The target is a DRBM domain-containing protein from an unclassified Peniophora.

Target sequence: MTPDFQSSVDYIMILNNYLGRTKQLSGFRWQLTQDGLLQSPKHHAIAQLNGEMIGSGSGESKNIAKKNAAFSALVHLGQL

Starting minibinder sequence: SSKIDRALQLFIKVKNGDKKAKKELKKLLKKIKKLGGVFKEFAEVAQAQLNDPDDQYDQIDAAFKFLLEDLQ

The predicted pose of the binder on its target:
């Protein structure tokens, strides 16, 4: 079960709507980290629900990393 | 209605970079949290993201949406 990532889709919004609809927002946290050189930083995002990692992603910006992690989380949650 | 309406107005300013509004919103969230129930849940989501240094507000947007739907 490997849905295709689509760059035009707002996966962050879809994830937050699912979490809100299912009353899970209060248990959800982003964990953002950064590594690499300052001139070429790499951002990492982990989606955590009730202390469990449900998705992860990385990218050139915080938003890109979160979008990739949100896609990962939605696959994990069976919502894609 | 008055605390939540004021919180929403402050949040709009915070998204536009208003640092004084951010400080005021943090204080207001402490008062909202004391109301308990759905207000406490809302306040905890908003506090967590406001205290995160990433300056992204997507969860607070969602928290407002669902709180306001609950209050209709």
């Amino acid at each position: 079960m490997t849905p295709d990532f689509q760059s035009s889709v707002d996966y962050i919004m879809i994830l937050n709507n699912y979490l809100g609809r299912t009353k899970q927002l209060s248990g959800f946290r982003w964990q953002l980290t950064q590594d690499g050189l300052l001139q070429s930083p790499k951002h990492h995002a982990i989606a955590q629900l009730n202390g469990e990692m449900i998705g992860s992603g990385s990218g050139e910006s915080k938003n890109i990393a979160k979008k990739n992690a949100a896609f990962s989380a939605l696959v994990h949650l069976g919502q894609l | 209605s008055s605390k939540i309406d004021r919180a929403l107005q402050l949040f709009i300013k915070v998204k536009n970079g208003d640092k004084k509004a951010k400080k005021e919103l943090k204080k207001l969230l402490k008062k909202i949290k004391k109301l308990g129930g759905v207000f406490k849940e809302f306040a905890e989501v908003a506090q967590a993201q406001l205290n995160d240094p990433d300056d992204q507000y997507d969860q607070i947007d969602a928290a407002f949406k669902f709180l306001l739907e609950d209050l209709q």

All structures and binding effects here are model predictions, so experiments might show something different.

The first variant carried F39Y/E41D/Q56D. Of the original residues, only Gln56 steadily touched the target, hydrogen-bonding to its Lys66 from a loop. Predicted affinity rose, and this variant became the parent, the design on which further substitutions were made. Asp56 and its neighbor Asp54 both formed salt bridges with target Lys66, while Asp41 grazed target Ser26 and Tyr39 made no lasting contact. Charge pairing probably helped, though no substitution was tested alone.

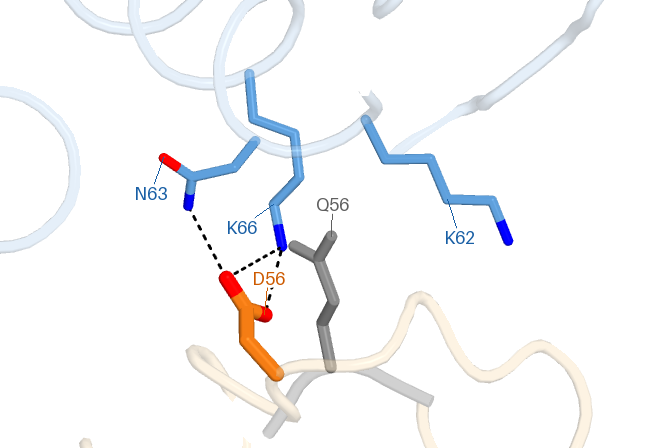
Q56D, with the old side chain in gray, the new one in orange, and target Lys62, Asn63 and Lys66 in blue. In every panel, a dashed line is a polar contact in that particular model; the description keeps to bonds found in a majority of the models.

Next came D56V/A63V/K65N. Asp56 paired with target Lys66, while on helix 4, Ala63 brushed target Leu25 and Lys65 hydrogen-bonded to target Asn17. This variant was predicted to bind far worse. It could not be placed reliably on the target, perhaps because two polar interactions were disrupted together.

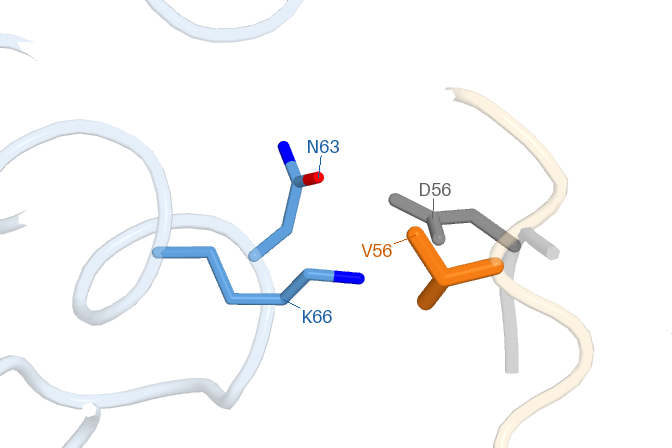
D56V beside target Asn63 and Lys66.

A62V/F66H/D70W changed helix 4, where Ala62 sat against target Asn16 and Leu25, Phe66 covered target Asn17, Gly20 and Arg21, and Asp70 paired with target Lys23. The result was a steep decline in modelled binding. No dependable complex emerged, leaving crowding, poorer packing and a lost salt bridge as possible causes.

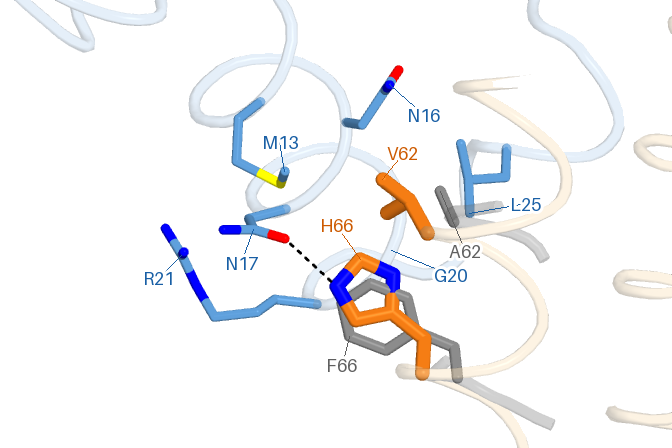
F66H and A62V near target Asn16, Asn17, Gly20, Arg21 and Leu25.

L68Y replaced a helix 4 leucine that had no stable contact with the target. Predicted affinity increased, and the substitution was kept. Tyr68 also stayed off the target, although binder Asp41 settled more closely against target Ser26. Any benefit was presumably indirect.

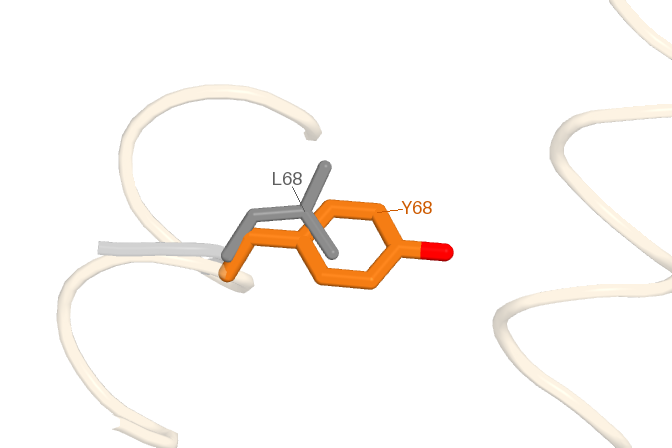
L68Y, with no target residue close enough to show.

In N16K/P53D/I60T, binder Asn16 (helix 1) and Ile60 (helix 4) had no regular target partners, while the backbone of loop residue Pro53 hydrogen-bonded to target Lys62. Computed affinity fell relative to the parent. None of the new residues engaged the target, and helix 4 lost hydrogen bonds to target Trp30 and Asn16, suggesting that the binder had shifted.

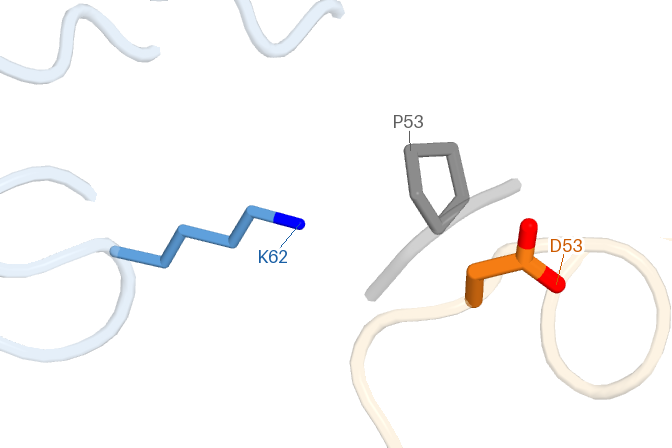
P53D beside target Lys62.

D52S/P53D/I60T repeated two of those substitutions and also replaced Asp52, a loop residue that skimmed target Trp30 and Leu32. This combination was predicted to bind better and became the parent. Ser52 and Thr60 made no steady contacts, but Asp53 kept the backbone hydrogen bond, and both it and Asp55 formed salt bridges with target Lys62. The value of Asp53 apparently depended on the accompanying substitutions.

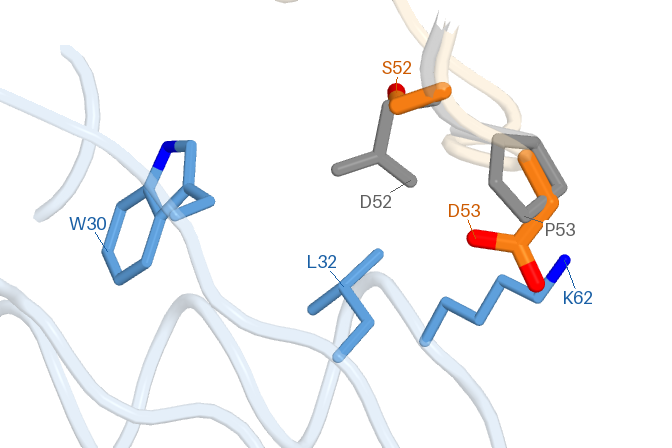
P53D and D52S with target Trp30, Leu32 and Lys62.

V45Y/D53W/Q59Y put aromatics where Val45 on helix 3 met target Ser26, Asp53 held target Lys62, and Gln59 on helix 4 lay against target Phe28 and Trp30. The outcome was a large drop in predicted binding. With no trustworthy arrangement to inspect, excess bulk and lost charge were only plausible explanations.

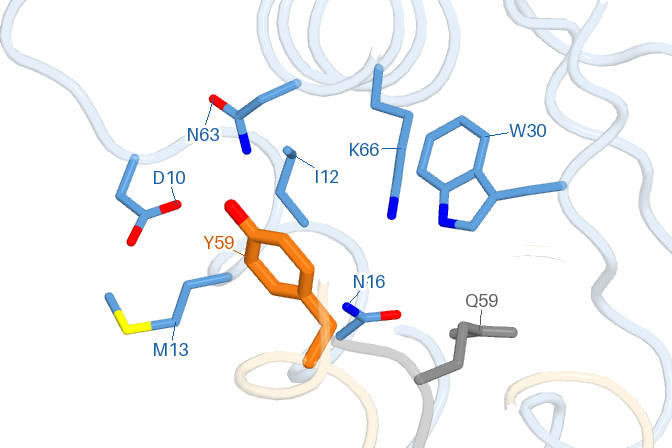
Q59Y overlaid on the parent's pose, near target Ile12, Asn16, Trp30 and Lys66.

D53N/D54E/D58M altered three aspartates. Asp53 paired with target Lys62, and Asp54 met target Leu32 and Lys66. Asp58, on helix 4, touched the target's Ile12, hydrogen-bonded to its Asn16 and Trp30, and paired with its Lys66. Expected affinity decreased sharply. Asn53 let go, Glu54 retained only Leu32, and Met58 only Ile12. Packing alone seemed a poor replacement for the polar network.

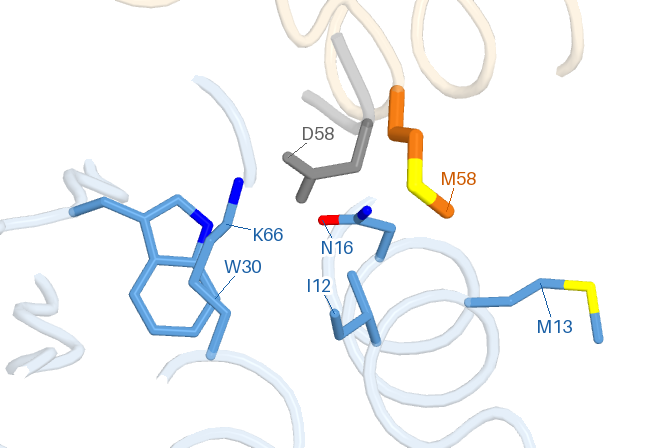
D58M among target Ile12, Asn16, Trp30 and Lys66.

Q59W changed only the glutamine resting on the target's strand residues Phe28 and Trp30. Predicted affinity fell far below the parent's. No convincing binding mode was found, suggesting that tryptophan was too large for this spot or lacked the polar character it needed.

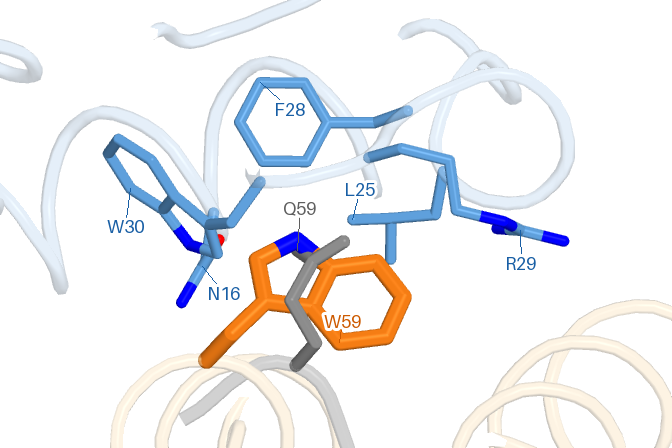
Q59W near target Asn16, Leu25, Phe28, Arg29 and Trp30.

F66I removed the ring lying across target Asn17, Gly20 and Arg21. In the model, this variant bound much worse. Ile66 reached target Gly20 and Leu25 but lost Asn17 and Arg21, and binder Asp55 parted from target Lys62. Glycine leaves a shallow patch on a helix, which a flat ring probably covers better than a branched side chain.

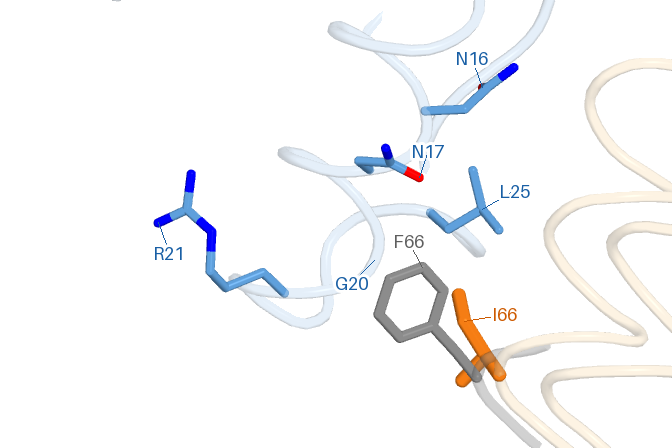
F66I facing target Asn17, Gly20, Arg21 and Leu25.

L35R/S52D/Y68L combined a helix 2 substitution with two reversions, all at positions without steady target contacts. The result was a major loss of predicted binding. The new residues also stayed clear, yet Asp53 lost its backbone bond to target Lys62, and Asp54 its packing against target Leu32 and Lys66. The loop may have moved, but the responsible substitution could not be singled out.

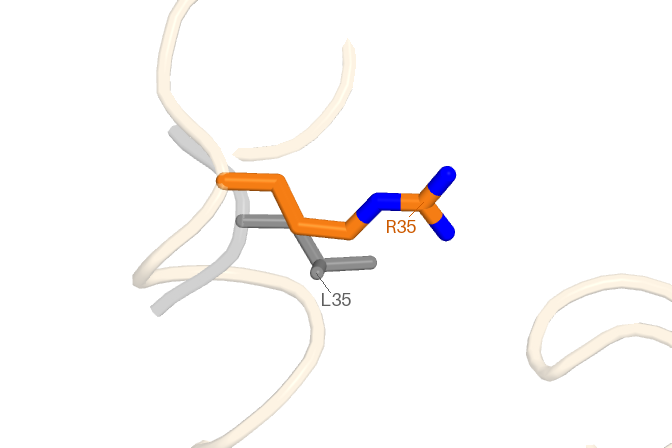
L35R, with no target residue near enough to draw.

In E44D/V45R/Q59I, Glu44 on helix 3 had grazed target Arg29, Val45 had met target Ser26, and Gln59 had rested on target Phe28 and Trp30. Computed affinity decreased greatly, and the binder's placement became uncertain. Isoleucine may have fitted poorly, or Arg45 may have been repelled by target Arg29.

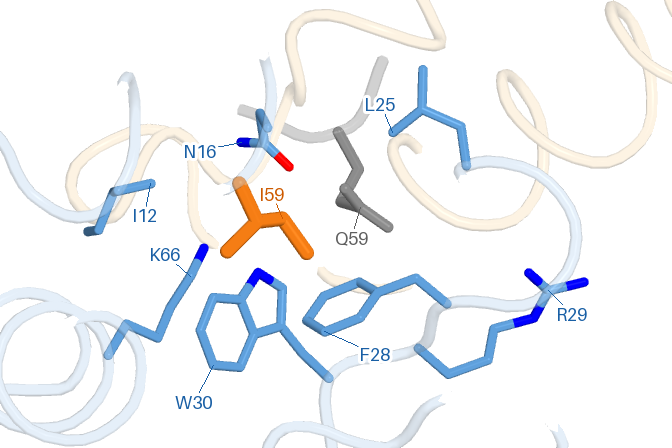
Q59I overlaid on the parent's pose, near target Phe28, Arg29 and Trp30.

N16K/L25F/T60V changed binder residues on helices 1, 2 and 4, none in regular contact with the target. Predicted affinity stayed about level, and the parent was retained. The replacements made no steady contacts either, which may explain why they were tolerated.

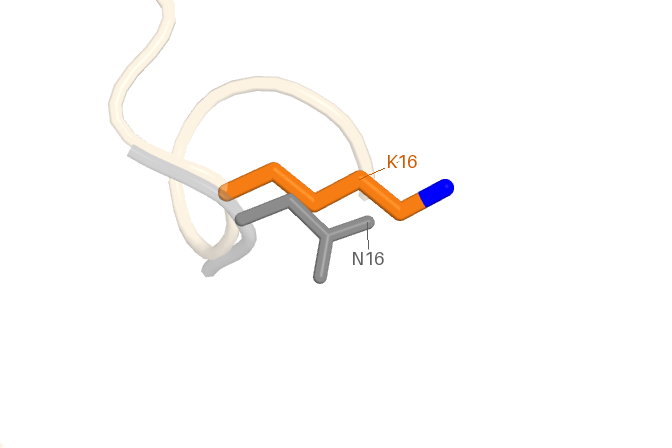
The binder's N16K, with no target residue within drawing range.

D55S/A62I/F66Y involved Asp55, paired with target Lys62, along with Ala62 against target Asn16 and Leu25, and Phe66 over the target's Gly20 patch. This variant was expected to bind far worse. Ile62 added packing against target Asn17 and Tyr66 hydrogen-bonded to it, but Ser55 disengaged and binder Asp53 and Asp54 lost contacts. Larger helix residues may have displaced a loop already missing a salt bridge.

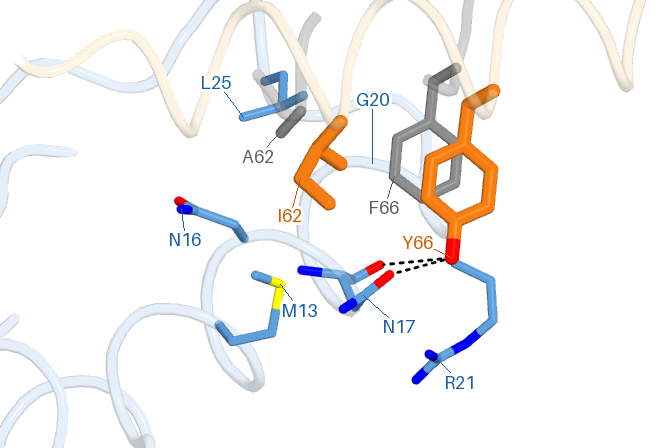
F66Y and A62I with target Asn16, Asn17, Gly20, Arg21 and Leu25.

D55F/D58E/A62G altered Asp55 at target Lys62, Asp58 in its network with target Asn16, Trp30 and Lys66, and Ala62 at target Asn16 and Leu25. The predicted outcome was a severe decline, with no reliable bound structure. Glutamate's extra length, the lost charge at 55 and glycine's tendency to loosen helices could each have contributed.

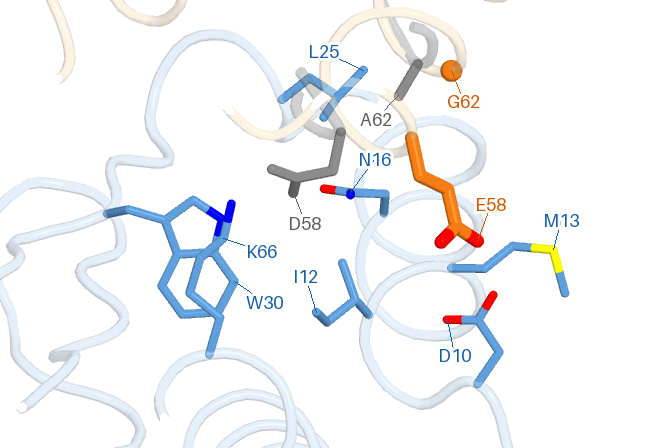
D58E and A62G overlaid on the parent's pose, near target Ile12, Asn16, Leu25, Trp30 and Lys66.

D53N/D56S/A63D replaced Asp53 at target Lys62, Asp56, by now hydrogen-bonded to target Asn63, and Ala63 beside target Leu25. Modelled affinity decreased steeply, and the complex could not be placed with confidence. Stripping charge from the loop while adding it beside a hydrophobic residue was a likely cause.

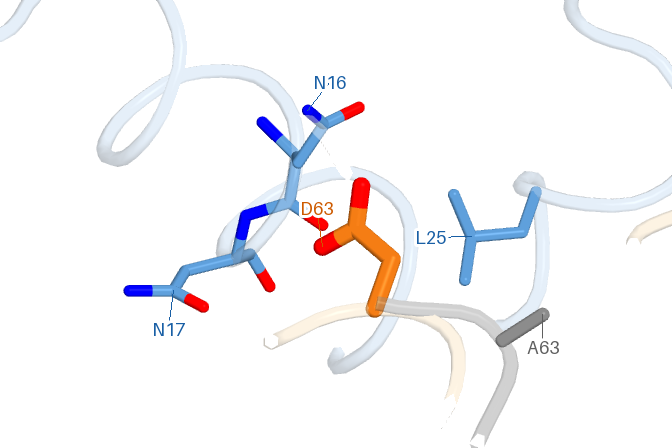
A63D overlaid on the parent's pose, near target Asn16, Asn17 and Leu25.

The best design overall was the sixth variant, carrying F39Y/E41D/D52S/P53D/Q56D/I60T/L68Y. It was predicted to bind far better than the start, with a confidently modelled interface.

Final sequence: SSKIDRALQLFIKVKNGDKKAKKELKKLLKKIKKLGGVYKDFAEVAQAQLNSDDDDYDQTDAAFKFLYEDLQ

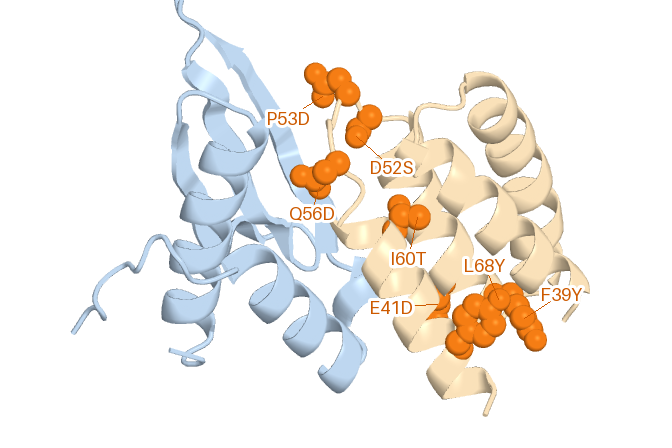
The final complex, with the target in pale blue, the binder in pale orange, and side chains that differ from the start as orange spheres.

For this target, the predictions favored an acidic loop followed by a closely fitting helix. Binder Asp53 and Asp55 paired with target Lys62, Asp54 and Asp58 paired with target Lys66, and Asp56 hydrogen-bonded to target Asn63. Asp58 also tied helix 4 to target Asn16 and Trp30. Along that helix, the favored residues were glutamine at 59, small alanines at 62 and 63, and a flat phenylalanine at 66, with Lys65 and Asp70 reaching target Asn17 and Lys23. Tyr68 was preferred to leucine despite making no steady contact.

The clearest things to avoid were tryptophan at 59 and isoleucine at 66, each tested alone. Combined substitutions also argued, less directly, against removing the loop's negative charges, replacing Asp58, or adding bulk at binder positions 45 and 62.